# Side-chain swaps in a minibinder for a 3'-5' exonuclease

The target is a 3'-5' exonuclease from *Catenulispora pinisilvae*.

Target sequence: MEIQGRHLNVVDVEATCWSGAAPPDMTSEIIEIGLTVVDVPARKRVAKHRILVRPERSTVSTFCTELTGLTQREVDTGVSFARACEILRAEHRSGSRPWTSWGDYDRKQFLRQCADTEVAYPYGEGHVNAKAVFATAHNLRRCGMDQALRTAGLPLEGRHHSGADDAWNIAALVLGLMDAGQFEV

Starting binder: MELTPEEQKRELQRQVREFLERNRGSGSARRLELLVAYYKNRPNDDDLEEYVEDVESLLEQFQQ

Structure prediction before any mutation:
């Protein structure tokens, strides 16, 4: 049984993307959901999850592979987007846990893709934009995760633009903000 | 004289074009191309500050 308010879901997604405009018959779709679970009272990252998602209305371009490391063959083994949202809700309590991401892109992509595919949005109301919180806390312009890690004196663990690794690193930034009293769940 | 965020972006875009032309085919040019393309693929234009910071930071790294 989960204690209410104990855990925070830190989410980072990767999606199909192109060096230029998307082809006319394609739309950007989530292909990886990285999820790091933070135990808030304990101030630590306690789980690292990766959900591969199979795109149905786009393909993985060469550019997308260069950026994310994900290949078409790899994402073809993933679950449907509907199943991914079920996993978030059932296994990670996405409907009740607060969640955070680096910016608003992840939240907006879920909203758009849920609407487009008629899949129930898997999250509750408790989203925090960690990019905005970090910028305010440091009195700096908003920046990407890798620059924020350098500013905070934290290492980049794993590969940048890997959803799972990015979520893990974002969680480290969020923990730093929590320790400074600058991140509330 | 202080540049607006939009003027900062335009000036940086000029710097990026110049760097890419001078360094065509290099690993540094490819990294910069990927970063710029990443921001073009974002559906939300609210990330102007992030674009400026990340591109400036990468260009500074290339000066080392």
């Amino acid at each position: 049984m989960e204690i209410q308010g104990r855990h925070l879901n830190v989410v980072d997604v990767e999606a199909t993307c192109w060096s230029g405009a998307a082809p006319p018959d394609m739309t950007s779709e989530i292909i990886e959901i990285g999820l790091t679970v933070v135990d808030v009272p304990a101030r630590k990252r306690v789980a690292k999850h990766r959900i591969l998602v199979r795109p149905e209305r786009s393909t993985v371009s060469t550019f997308c592979t260069e950026l994310t490391g994900l290949t078409q063959r790899e994402v073809d083994t993933g679950v449907s987007f509907a199943r991914a949202c079920e996993i978030l809700r059932a296994e990670h309590r996405s409907g009740s846990r607060p969640w955070t991401s680096w910016g608003d892109y992840d939240r907006k992509q879920f909203l758009r893709q849920c609407a487009d595919t008629e899949v129930a949005y898997p999250y509750g109301e408790g989203h925090v934009n960690a990019k905005a919180v970090f910028a305010t806390a440091h009195n700096l312009r908003r920046c990407g995760m890798d620059q924020a890690l350098r500013t905070a004196g934290l290492p980049l663990e794993g590969r940048h633009h890997s959803g799972a690794d990015d979520a893990w690193n974002i969680a480290a930034l969020v923990l730093g903000l929590m320790d400074a009293g600058q991140f509330e769940v | 004289m202080e540049l607006t965020p939009e003027e900062q972006k335009r000036e940086l875009q000029r710097q990026v074009r110049e760097f890419l032309e001078r360094n065509r085919g290099s690993g540094s040019a490819r990294r910069l191309e990927l970063l710029v393309a990443y921001y073009k693929n974002r559906p939300n234009d609210d990330d102007l500050e992030e674009y400026v910071e990340d591109v400036e930071s990468l260009l500074e790294q290339f000066q080392q």

Every structure here is a computed model, and every statement about binding is a prediction drawn from it rather than a measurement.

## The binder's second and third helices

Round 1 applies Leu35Glu + Ala37Gly + Glu53Gln + Ser57Asn to the starting binder, and predicted affinity increases. The start has no reliable docked position, but this variant settles into one. On helix 2, Glu35 lies against the target's His161 and hydrogen-bonds to it, while Gly37 grazes target Phe63. On helix 3, Gln53 rests on target Arg141, and Asn57 hydrogen-bonds to the backbone of target Arg142. The four swaps share the credit and form the baseline, the best design so far.

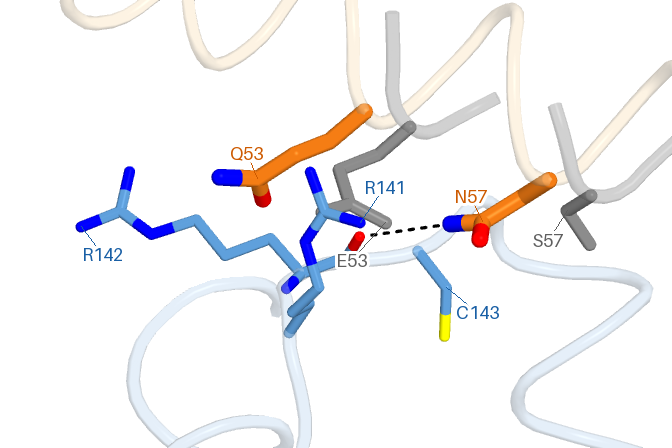
Glu53Gln + Ser57Asn near target Arg141, Arg142 and Cys143, with the old binder laid onto the new pose, old side chains gray, new ones orange and target residues blue. Only one of the repeated predictions is pictured each time, with dashes for its possible hydrogen bonds; the text counts only contacts that most of the models share.

In round 2, Gln61Tyr is predicted to stabilize the complex. Gln61 on helix 3 hydrogen-bonds to the target's Arg150, whereas tyrosine packs against it, and binder Arg30 gains contact with target Glu66. An aromatic ring offers arginine a broad surface, which may be worth more than an exposed hydrogen bond. Tyr61 joins the baseline.

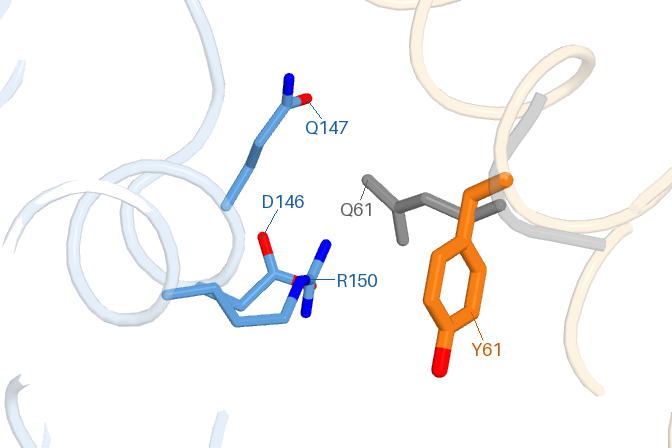
Gln61Tyr beside target Asp146, Gln147 and Arg150.

Round 3, Glu33Ser, leaves predicted binding essentially unchanged. Glu33 on helix 2 only brushes the target's Phe63, so little is lost when serine makes no lasting contact. Binder Asn57 and Glu60 pick up bonds to target Arg141 without evident benefit, and the baseline keeps Glu33.

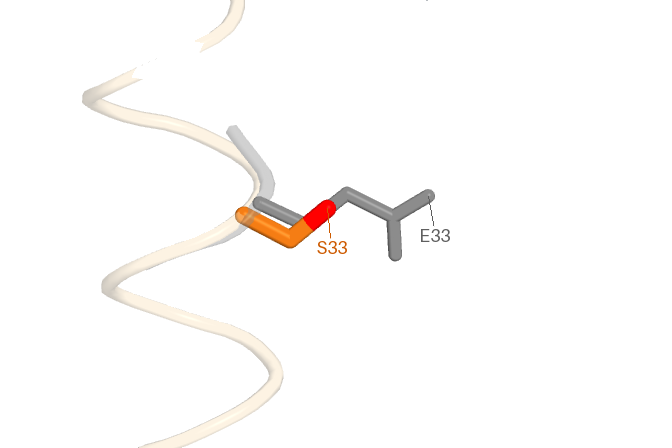
Glu33Ser, with no target residue near enough to draw.

## Around the binder's Tyr38

Round 4 combines Tyr38Phe + Lys40Arg + Asn41Trp + Glu56His and is predicted to destabilize the complex severely. In the baseline, Tyr38 lies against the target's Leu67 and His161, and Asn41 rests on target Cys17 while hydrogen-bonding to the Trp18 backbone. Glu56 forms a salt bridge with target Arg141, and Lys40 has no regular partner. The variant has no trustworthy pose and is dropped. Tryptophan may be too bulky at 41, but the lost hydroxyl at 38 or charge at 56 could also matter.

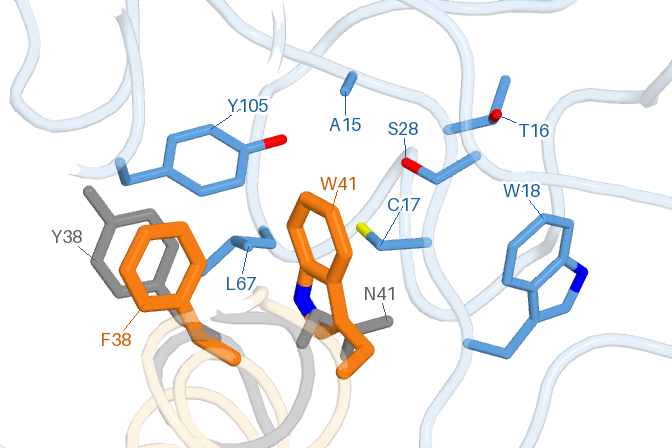
Asn41Trp and Tyr38Phe among target residues including Cys17, Trp18, Leu67 and Tyr105.

With Tyr38Ser alone in round 5, predicted affinity decreases sharply. Serine keeps a hydroxyl but removes the ring that spans the target's Leu67 and His161, and the binder no longer docks convincingly. That ring is probably an anchor, and Tyr38 stays.

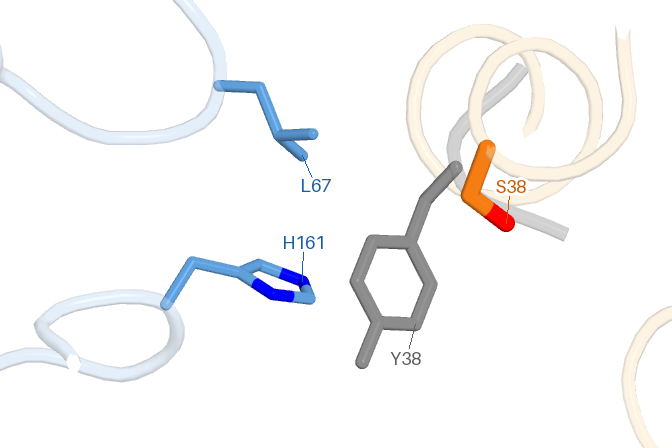
Tyr38Ser near target Leu67 and His161, with the variant laid onto the earlier design's pose.

Round 6 brings Glu35Val + Tyr39Gln + Arg42Phe + Glu56Gln, a set predicted to diminish binding greatly. No dependable pose remains, and the set is discarded. Valine cannot make Glu35's hydrogen bond to the target's His161, and glutamine lacks the charge Glu56 offers target Arg141. Arg42's packing on target Tyr105 and Tyr39's faint touch on target Gly144 are also at stake, so no single cause can be assigned.

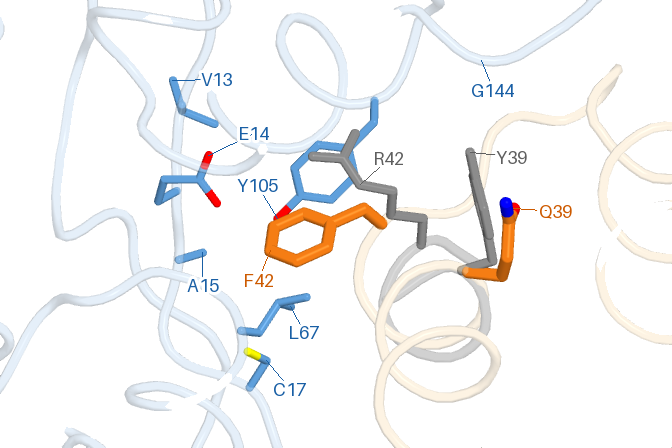
Arg42Phe and Tyr39Gln near target residues including Glu14, Tyr105 and Gly144.

## The target's basic patch and the binder's connecting loop

Round 7, Glu50Asp + Asp54Thr on helix 3, is predicted to destabilize the complex. Glu50 bridges to both Lys131 and Arg142 of the target. The shorter aspartate keeps only the Lys131 salt bridge and adds contacts along target residues 142 to 144. Thr54 gives up Asp54's bridge to Lys131 and just skims Gly144. Binder Asp46 and Asp47 find new salt bridges, but Asp46 also nears the like-charged target Asp104, and Arg30, Gln53 and Tyr61 lose their packing. The shift apparently costs more than it returns, so the baseline stands.

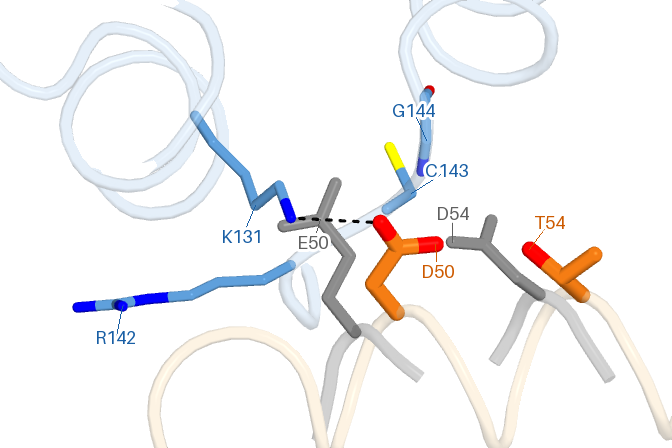
Glu50Asp + Asp54Thr by target Lys131, Arg142, Cys143 and Gly144, with the old binder laid onto the new pose.

In round 8, Leu48Ile + Gln53Glu is predicted to boost binding strongly. Neither residue at 48 holds a contact with the target. Glu53, the starting residue restored, keeps glutamine's packing on target Arg141 and its hydrogen bond to the Arg142 backbone, and adds a salt bridge to Arg142. Binder Asp47, Asn57 and Glu60 also engage these arginines, while Arg30 leaves target Glu66. The added charge is the likelier cause, though it is not tested alone. Both swaps enter the baseline.

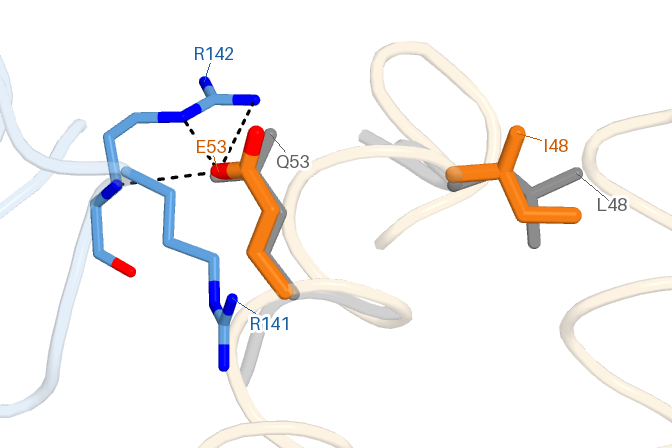
Gln53Glu and Leu48Ile, shown with target Arg141 and Arg142.

Predicted affinity increases with round 9's Pro43Ala, in the loop after helix 2. Alanine surrenders proline's packing on the target's Tyr105, and binder Asp46 loses a salt bridge to target Lys108. However, neighboring Arg42 now forms a salt bridge with target Glu14 and a hydrogen bond to the Val13 backbone. Removing a rigid proline may let the arginine settle into place. Ala43 is carried forward.

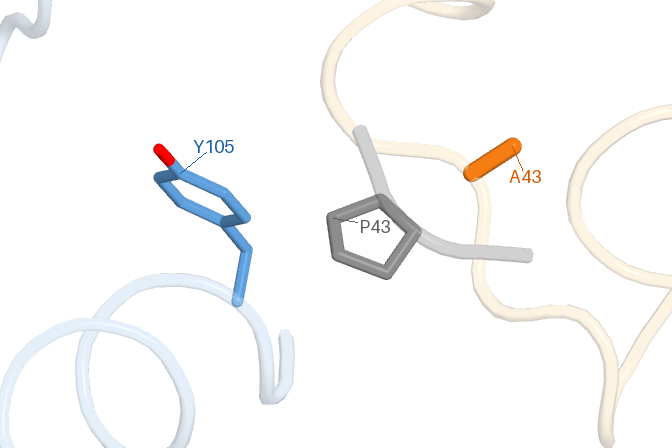
Pro43Ala next to target Tyr105.

Round 10 tries Arg30Lys + Glu33Asp + Glu49Asp + Glu53Asn, and predicted affinity decreases. Arg30 has a salt bridge to the target's Glu66 in this baseline, but lysine scarcely reaches it. Asp33 still brushes target Phe63, and Asp49 loses a marginal contact with target Arg142. Asn53 keeps the backbone hydrogen bond but neither the salt bridge nor the packing on the target's arginines, plausibly the main cost. Binder Arg42 and Asp47 lose salt bridges too, although Glu50 gains one. The set is rejected.

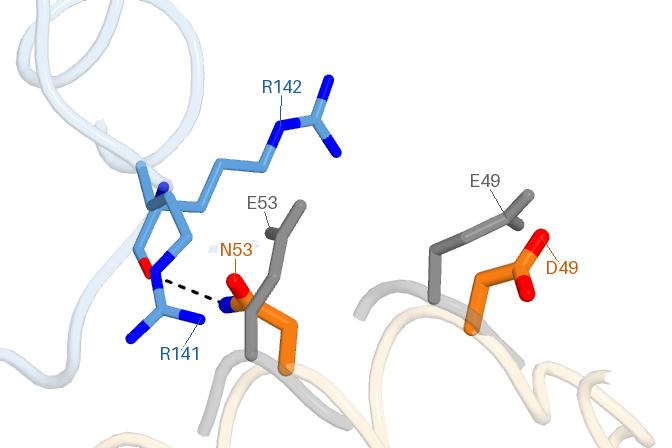
Glu53Asn and Glu49Asp near target Arg141 and Arg142.

## Across both contact helices

Round 11, Val16Ile + Glu35Leu + Gly37Ala + Tyr61Gln, is predicted to diminish binding drastically. The pose becomes uncertain, and the swaps are dropped. Val16 on helix 1 has no steady partner on the target, and Gln61 allowed docking in round 1. Suspicion therefore falls on leucine, which cannot hydrogen-bond to target His161, or on alanine's extra methyl near target Phe63.

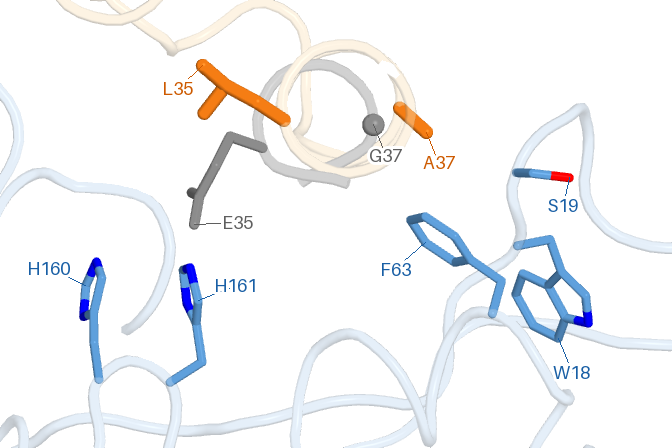
Gly37Ala and Glu35Leu near target residues including Phe63, His160 and His161.

Round 12's Arg42Ile + Asp47Asn + Glu49Ala + Glu60Leu is predicted to destabilize the complex. Ile42 still rests on the target's Tyr105 but cannot bond to Glu14 or Val13. Asn47 and Leu60 forfeit salt bridges to target Arg142 and Arg141 respectively, and Ala49 loses a light touch. Binder Glu50's new bridge to Arg142 seems too little compensation, and the baseline holds.

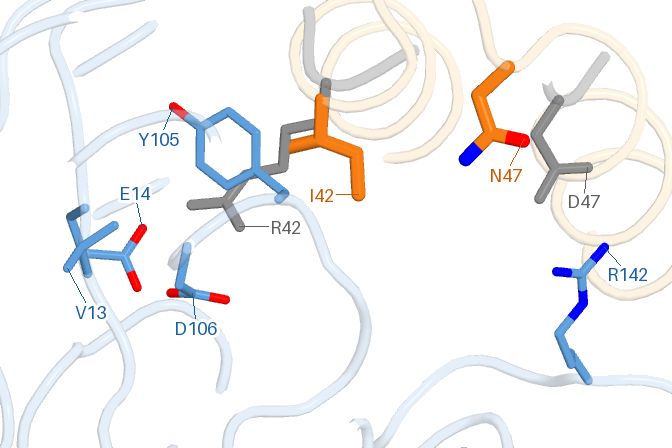
Arg42Ile and Asp47Asn with target Val13, Glu14, Tyr105, Asp106 and Arg142.

Arg30Ala, in round 13, has no appreciable effect on predicted affinity. It removes the salt bridge to the target's Glu66, which suggests that this pair contributes little, perhaps because water competes for it. The baseline retains Arg30.

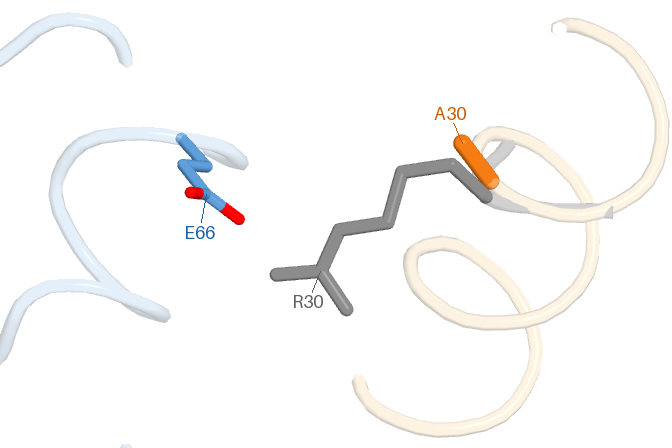
Arg30Ala opposite target Glu66.

In round 14, Tyr38Leu + Asn41Gln + Glu49Gln + Glu53Ser makes predicted affinity decrease steeply. Leu38 reaches the target's Leu67 but not His161, while Gln41 preserves asparagine's contacts and Gln49 loses only a faint one. Ser53 retains just the hydrogen bond to the backbone of target Arg142, and binder Arg42 and Asp47 lose salt bridges. Weakening positions 38 and 53 together probably explains the drop, and nothing is kept.

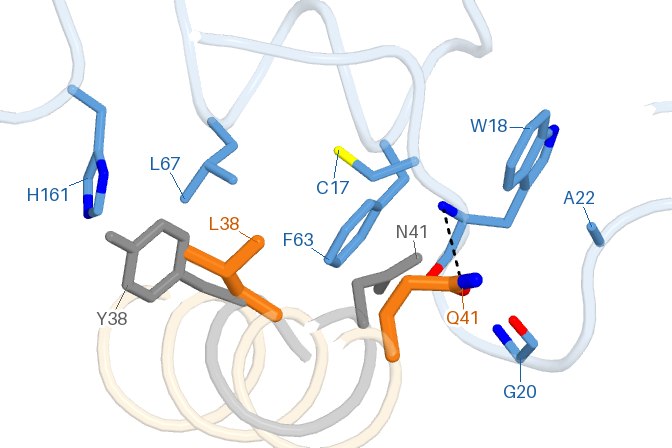
Asn41Gln and Tyr38Leu among target residues including Cys17, Trp18, Leu67 and His161.

Round 15, Glu33Ile + Glu50Lys + Glu53Lys + Asp54Glu, is predicted to destabilize the complex heavily. No credible pose survives, and the baseline stays. The lysines replace salt-bridge partners of the target's Lys131 and Arg142, so charge repulsion is the likely reason. Lengthening Asp54, another partner of Lys131, or changing the lightly engaged Glu33 may also contribute.

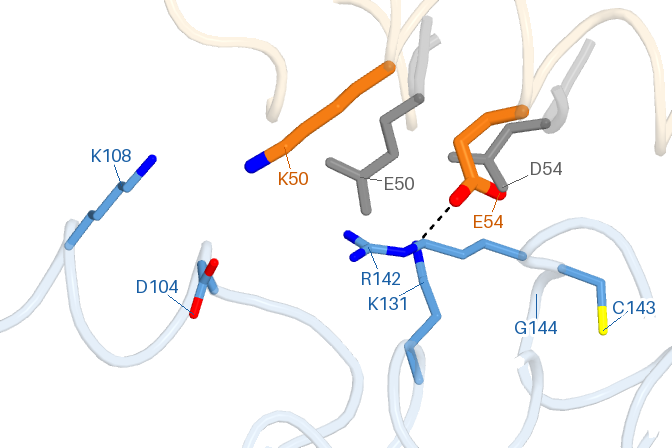
Glu50Lys and Asp54Glu near target residues including Lys108, Lys131 and Arg142.

## What this target wants from a binder

The best design is the round 9 baseline, with a confidently modeled interface and far stronger predicted binding than the start. It differs from the start by Leu35Glu + Ala37Gly + Pro43Ala + Leu48Ile + Ser57Asn + Gln61Tyr.

Final binder: MELTPEEQKRELQRQVREFLERNRGSGSARRLELEVGYYKNRANDDDIEEYVEDVENLLEYFQQ

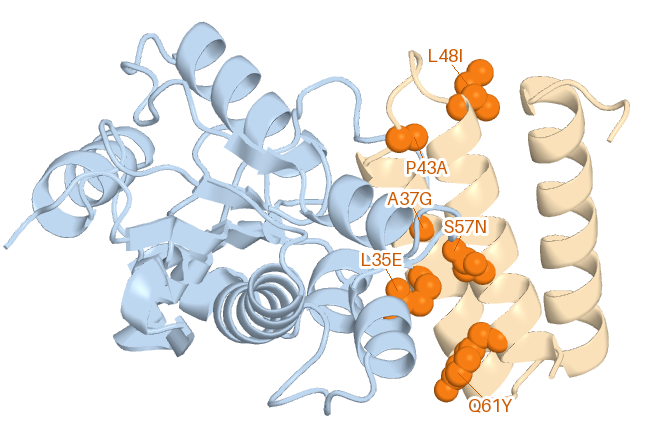
The whole final complex, with the target pale blue, the binder pale orange and side chains that differ from the start as orange spheres.

On helix 2, the predictions favor a large aromatic residue, Tyr38, across the target's Leu67 and His161, with Glu35 hydrogen-bonding to His161. Leu34 covers target Phe63 and Glu66, and an amide at 41 meets target Cys17 and Trp18. Arg42 pairs with target Glu14, apparently helped by alanine at 43.

Along the loop and helix 3, they favor acids at 47, 50, 53, 54, 56 and 60 facing the target's Lys131, Arg141 and Arg142. Asn57 adds hydrogen bonds there, and Tyr61 packs against target Arg150.

Binder positions 30 and 33 each tolerate a small side chain. The predictions argue against shrinking Tyr38 and, on the evidence of combined swaps, against a hydrophobic residue at 35 or neutralizing or reversing the acidic face.